# Reading a nanobody interface with a Streptomyces STAS domain protein

Our target was a STAS domain-containing protein from Streptomyces: MTSPTSQDSSPGSLPVITPHGEFDYQTVPLLQTQIDTAVAIHGGVILDATDIAFTDSVFLTMLLATHQRSRLRIVNPSPKLARLLSTYGVDQVLHIYPTVHAARNA

Our starting binder was this nanobody: QVQLQESGGGLVQAGGSLRLSCAASGFTYSAIIEGWYRQAPGKEREFVAWILSDGSTNYADSVKGRFTISRDNAKNTVYLQMNSLKPEDTAVYYCARADIRDQNFGDYWGQGTQVTVSS

Predicted starting complex, target first:
């Protein structure tokens, strides 16, 4: 689990979480805890998906649940993640950006 | 036993209507998302519509304005009202559900119901 970047502490900006590796039912709960903390403090989170290697529908469910209760911005999903989101039709409601810079200025 | 049961499919002329139902049973927890997906012969399964626990909905562009998803919480049933049907809507329609226990969205699929639209 990577630590939030220094941007977490910037006044008026959402914290950035940059997860690495594979996320399934065993590993998603750890990321969910990190996200829940950011949401509780800041009302939302920027999730930098650049280095997410594997995801399944458990990860998708976490994204949707986070979206419903907070300000979620997703950056640079891999082609595989982007295809999963599109296949289930949730890419049209989730806020997806090519860069952290774009996600901060939205 | 956790189950999803689709019904309401059939043969209909182009321009007609059908209403699909997805009855859910055996679930302990409220759904986060419930949706309809379809698969035509030789094609991949594609998104049609979903409804979230907060009541928000989304539709594939190809069905917007013609299809309406709705939920009856008392009956634990999700509906797809399909109007102005076209031959390209011909497919097996599946419902799917995920709940708050982080269960996979695709873990709970129904058996499917055939919709055939003739011109």

Numbering runs sequentially along each chain, without an antibody scheme. Every structure and binding outcome here was computed, and none was measured.

Let's begin with the site, a mostly helical surface spanning target residues S57 to Q68 and R83 to V93. The binder's framework residues Y37, F47 and W109 gathered around target Y88, while its E44 formed a salt bridge with target R83. Of the three binding loops, CDR1 met target L64, CDR2 reached Q68 and the region around G89, and CDR3 met S57 and Y88.

## 1. N58S

The N58S variant gave a predicted loss of affinity against the starting design. In CDR2, N58 had hydrogen-bonded to target Q92 and the G89 backbone. With serine, the binder could not be placed reliably, perhaps because the shorter side chain fell short of those partners.

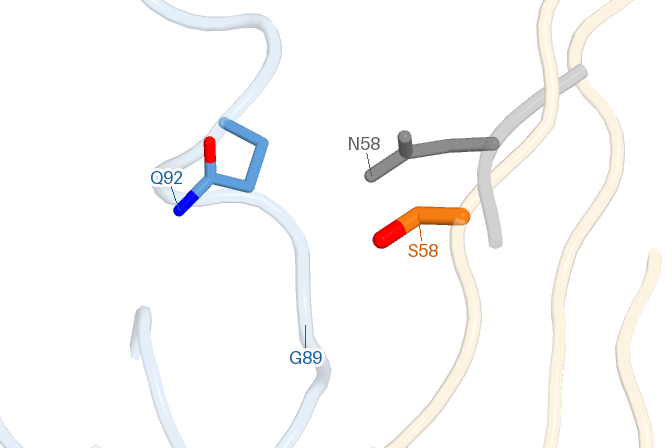
N58S beside target G89 and Q92, with the old side chain gray, the new one orange and target residues blue. The close-ups each come from a single predicted structure, whose polar contacts are dashed; the text goes by what most predictions agree on, which may be fewer bonds.

## 2. I32D, I33A, D102E and N104T

With these four swaps installed, the binder was predicted to be far inferior. Both CDR1 isoleucines had rested on target L64; in CDR3, N104 had touched target S57 and D102 had no regular partner. No dependable pose emerged. Stripping hydrophobic cover from a leucine was one plausible cost.

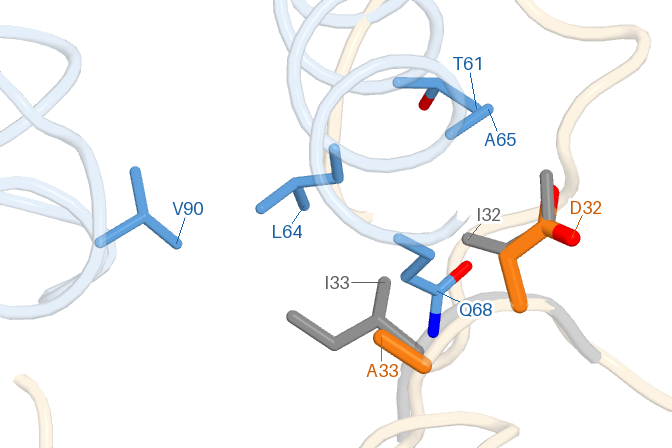
I32D and I33A near target L64, A65 and Q68.

## 3. D107F

Carrying D107F, the modeled complex appeared more stable, and this became the working design. The CDR3 aspartate had made no lasting contact. Phenylalanine lay against target S57, L60, L64 and Y88, and its backbone hydrogen-bonded to S57. Binder F105 lost its contact with Y88, but covering this largely hydrophobic patch apparently outweighed that.

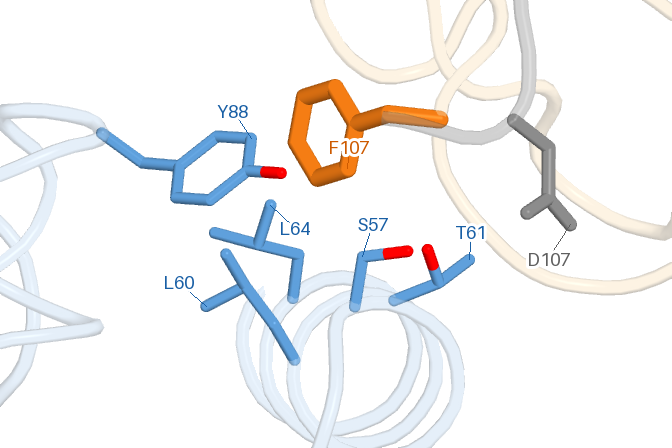
D107F among target S57, L60, L64 and Y88.

## 4. S53G and F107D

This variant brought a large loss of predicted affinity. It removed the CDR2 serine that had hydrogen-bonded to target Q68 and returned a charge to the newly aromatic position 107. The binder's placement became uncertain, and both swaps may have contributed.

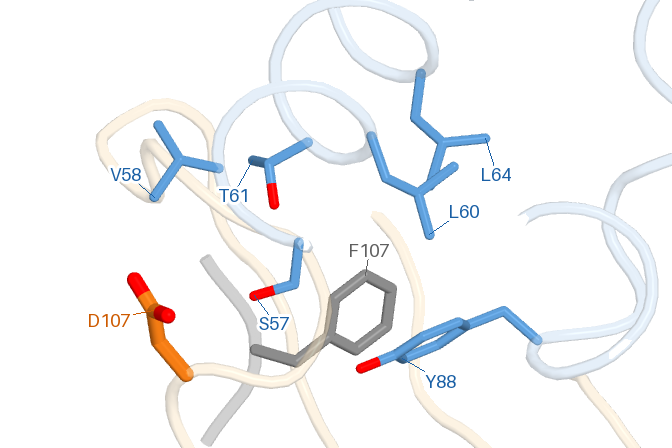
F107D near target S57, L60, L64 and Y88.

## 5. S53T and I100F

With S53T and I100F installed, we had a weaker predicted binder. Threonine only grazed target Q68, where serine had made a hydrogen bond, and CDR3 position 100 stayed without a steady partner. Binder F105 picked up target Q32, M62 and A65, but binder N58 lost its bond to Q92 and F107 left L60. New contacts alone did not ensure a gain.

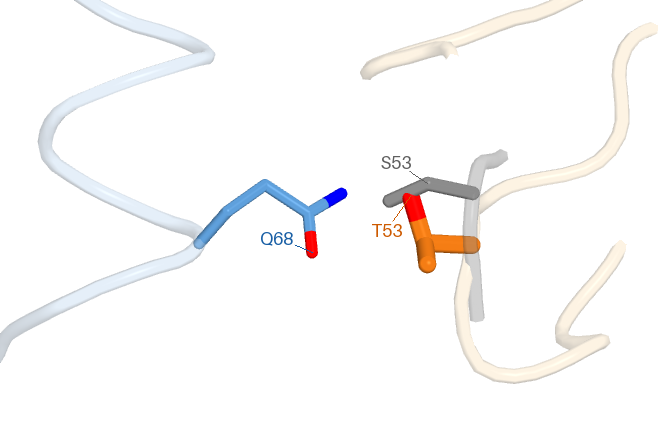
S53T beside target Q68.

## 6. I32Y and F107V

Carrying this pair, the complex appeared far less stable and could not be modeled with confidence. Binder I32 had fitted against target L64, A65 and Q68, where tyrosine may have been too bulky. Valine at 107 probably covered too little of the patch beneath the former ring.

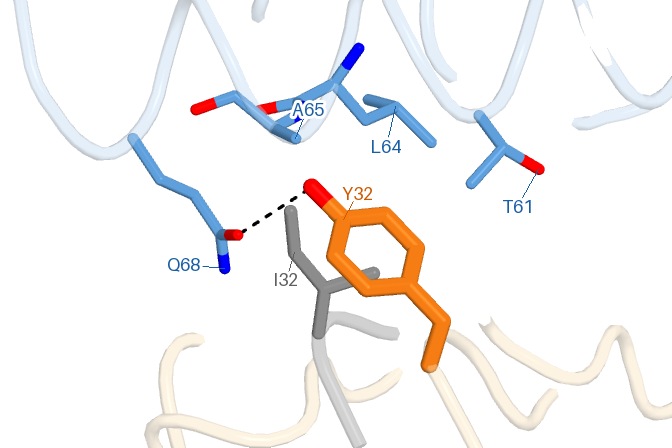
I32Y facing target L64, A65 and Q68.

## 7. L52G, S53Q, N58Q and F105V

Predicted affinity fell sharply for this variant, which found no convincing pose. Binder S53 and N58 had hydrogen-bonded to target Q68 and Q92, and longer glutamines may have overshot them. The other swaps trimmed binder L52, which had brushed target Q68 and V93, and F105, which had leaned on target V58.

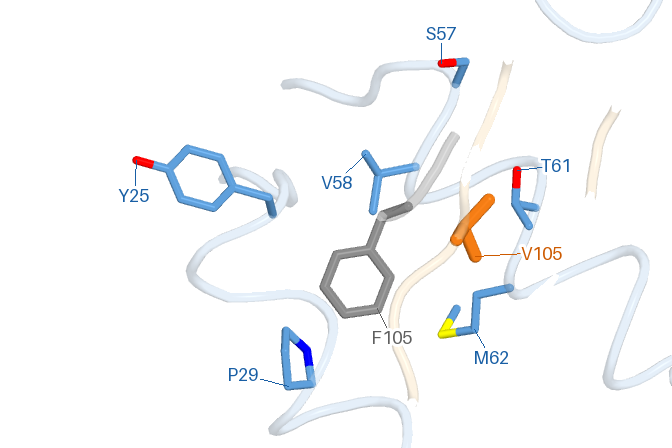
F105V near target S57, V58 and M62.

## 8. W50Y, N58M, G106E and F107L

With these installed, the binder was expected to be much poorer, and its pose was unresolved. In CDR2, W50 had bonded to the target G89 backbone and N58 to Q92, a role ill-suited to methionine. In CDR3, glutamate may have crowded target S57, V58 and T61, which glycine had skimmed, while position 107 lost its ring.

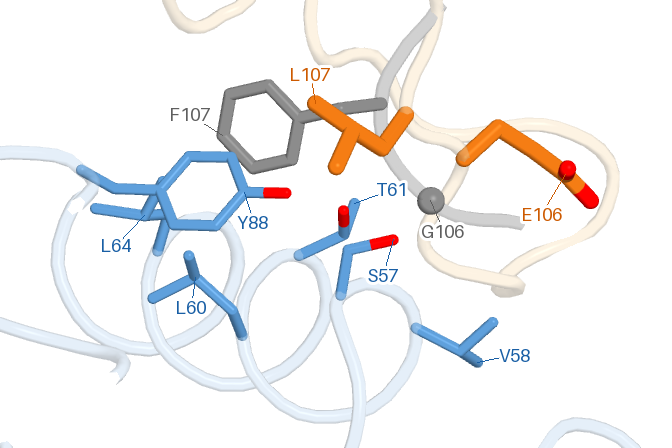
F107L and G106E near target S57, V58, T61 and Y88.

## 9. I32L and Q103M

Carrying I32L and Q103M, the computed complex appeared more stable, and both swaps entered the working design. In CDR1, leucine met target L64, A65 and Q68 just as isoleucine had. CDR3 position 103 had no consistent contact before or after. The contacts left this gain unexplained.

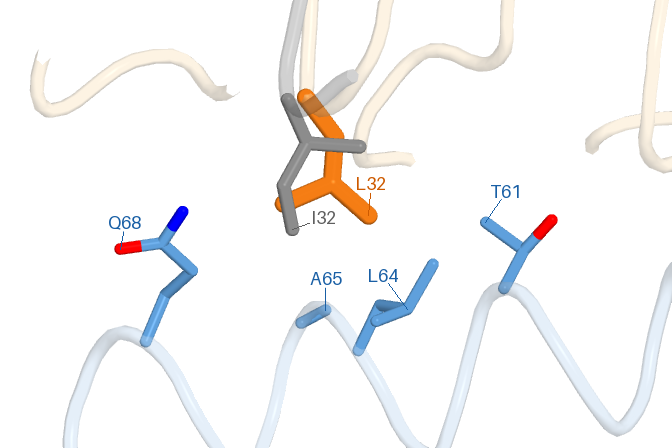
I32L against target L64, A65 and Q68.

## 10. L32I and N58H

This variant showed a large predicted affinity loss against the new working design, with no trustworthy pose. Isoleucine at binder position 32 had previously made the same contacts as leucine. Suspicion therefore fell on the histidine, which replaced an asparagine bonded to the target G89 backbone.

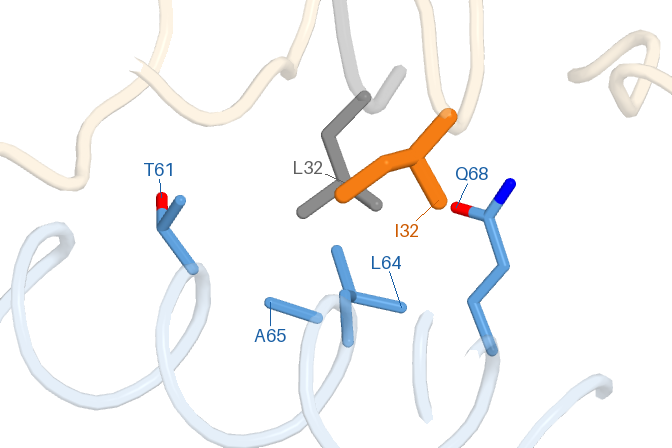
L32I beside target T61, L64, A65 and Q68.

## 11. N58H

With N58H alone installed, the predicted binder was again far inferior and could not be positioned reliably. So this swap was enough to cause a large loss in this background. The bulkier ring may have been unable to fit where asparagine had reached target G89.

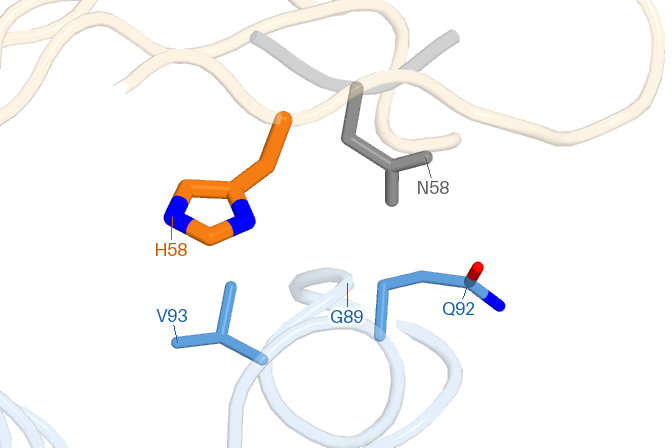
N58H near target G89, Q92 and V93.

## 12. F105Q

Carrying F105Q, the modeled complex appeared about as stable as the working design, which stayed unchanged. Both side chains only brushed target V58, suggesting that this CDR3 ring was contributing little.

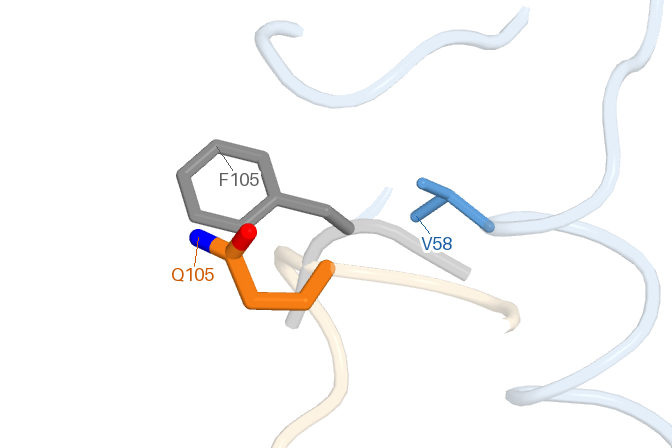
F105Q beside target V58.

## 13. N104F

The N104F variant left predicted affinity about level and was not kept. The CDR3 asparagine had skimmed target Y25 and V58. Phenylalanine settled on target P29, and binder M103 gained target M62, but these peripheral contacts brought no clear benefit.

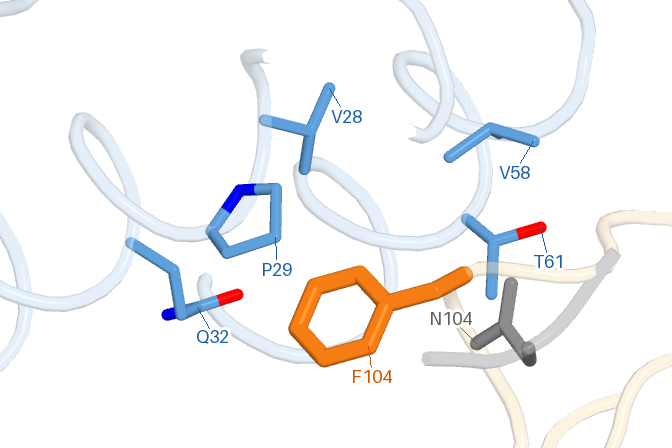
N104F near target P29, Q32 and V58.

## 14. W50E, D54Q, N104L and G106Y

With these swaps installed, the binder was predicted to be much weaker, and no reliable pose remained. Binder W50 had covered target G89, V90 and V93 while donating a hydrogen bond to the G89 backbone. A charged glutamate seemed poorly suited to either job. The other three positions had made only glancing contacts, though tyrosine at 106 could have added crowding.

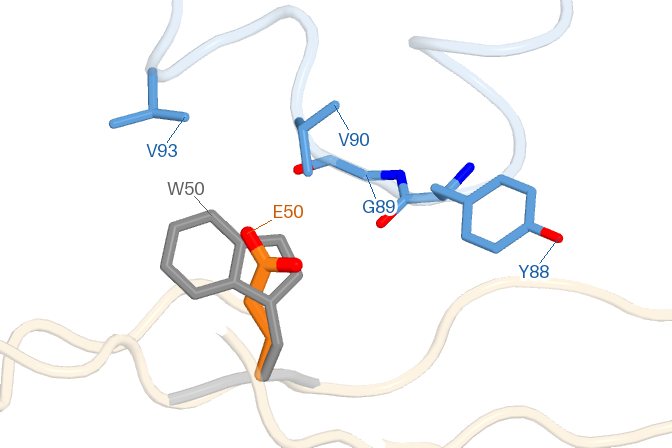
W50E facing target Y88, G89, V90 and V93.

## 15. S53D and N58H

Carrying these CDR2 swaps, the predicted complex appeared far less stable, its geometry uncertain. They replaced the hydrogen-bond partners of target Q68 and G89. Because N58H alone had already been very costly, we learned little about the aspartate.

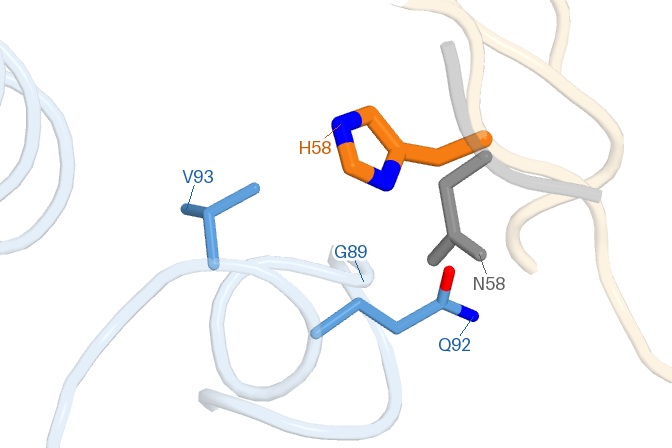
N58H alongside target G89, Q92 and V93.

## 16. I33T, D54I, D102S and F107H

This variant produced a steep drop in predicted affinity and no settled pose. Binder I33 had contacted target L64, and F107 had contacted S57, L60 and Y88, so making both more polar plausibly weakened hydrophobic packing. Binder D54 had only grazed target Q68, and D102 had lacked a steady partner.

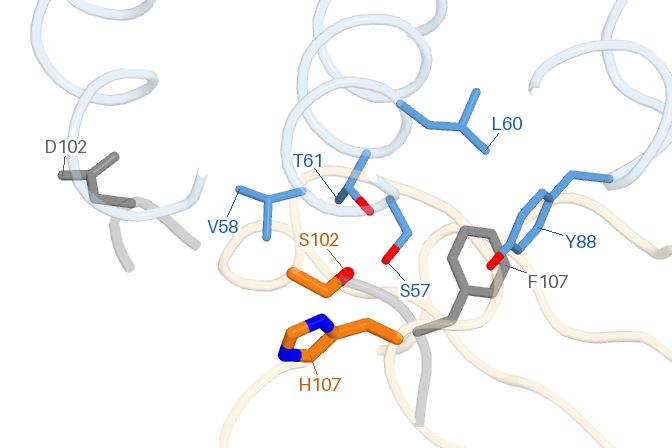
F107H and D102S with target S57, L60 and Y88.

## 17. N58Y, F105L, G106N and F107W

With this set installed, the modeled binder was far inferior and its placement doubtful. It gave up the asparagine bonded to target G89 and altered two CDR3 residues lightly touching target V58. Tryptophan kept position 107 aromatic but may have been too large beside target S57, L60 and Y88.

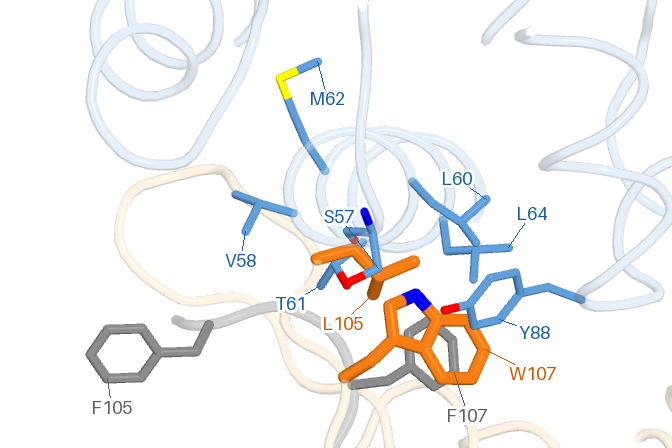
F107W and F105L near target S57, V58, L60 and Y88.

## 18. L32I, W50I, N58H and F105Q

Carrying these four swaps, the modeled complex appeared more stable, and it became the working design. Binder positions 50 and 58 both lost their hydrogen bonds to target G89: I50 only skimmed Y88, G89 and V93, while H58 rested on Q92. Binder F47 gained a backbone-to-backbone hydrogen bond with target T87 and contact with Q92, and binder L52 settled on V93. Meanwhile, binder I32 kept target L64 and Q68 but not A65, Q105 still brushed target V58, and F107 left L60.

Recall that L32I with N58H had fared very badly. Adding W50I and F105Q reversed that prediction. Removing the bulky tryptophan may have made room for histidine and let the framework draw closer, although W50I was never tested alone.

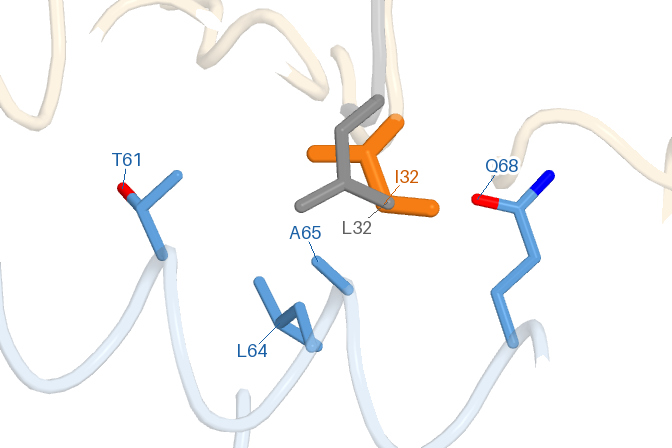
L32I with target T61, L64, A65 and Q68.

## 19. R101D

The R101D variant came out roughly even in predicted affinity and was not adopted. Neither residue at this CDR3 position held a target contact, which may explain why reversing the charge mattered so little. Binder N104 gained contact with target Y25, to no evident advantage.

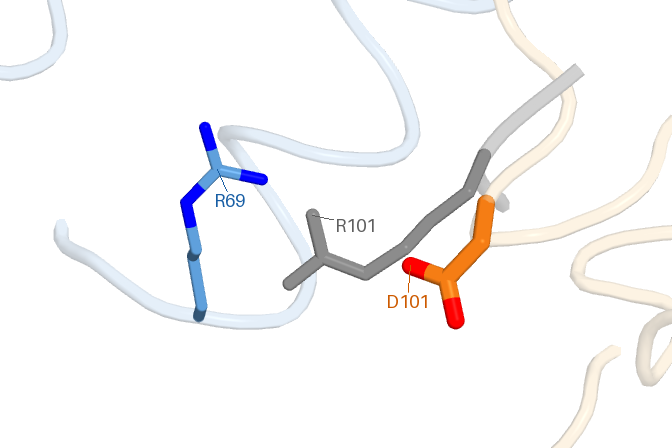
R101D shown with target R69.

## What this target wants from a binder

The best design overall was variant 18: QVQLQESGGGLVQAGGSLRLSCAASGFTYSAIIEGWYRQAPGKEREFVAIILSDGSTHYADSVKGRFTISRDNAKNTVYLQMNSLKPEDTAVYYCARADIRDMNQGFYWGQGTQVTVSS

It carried W50I, N58H, Q103M, F105Q and D107F, with position 32 back at isoleucine. It was predicted to bind far better than the start, with moderate confidence in its interface.

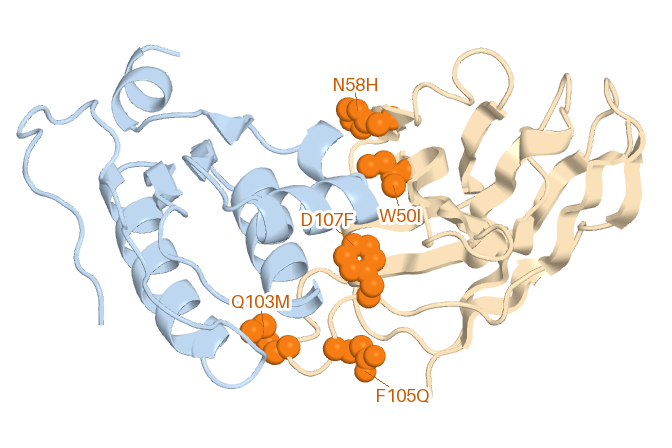
The whole final complex, with the target pale blue, the binder pale orange and side chains that differ from the start as orange spheres.

So what should we take away? The predictions favored aromatic residues around target Y88: binder Y37, F47 and W109, which were never varied, and F107, the only single swap to bring a gain. They also favored aliphatic side chains at binder positions 32 and 33 against target L64, and serine at 53 to bond with Q68. Every variant that replaced F107 or S53 did worse, though always with other swaps present. The salt bridge from binder E44 to target R83 persisted, its importance untested.

Near target G89 and Q92, binder positions 50 and 58 seemed best chosen together, as tryptophan with asparagine or, in the best design, isoleucine with histidine. CDR3 positions 101, 104 and 105 each tolerated a substantial change. The predictions argued against H58 beside W50, against polar or charged residues on the hydrophobic patch and, more tentatively, against enlarging binder G106.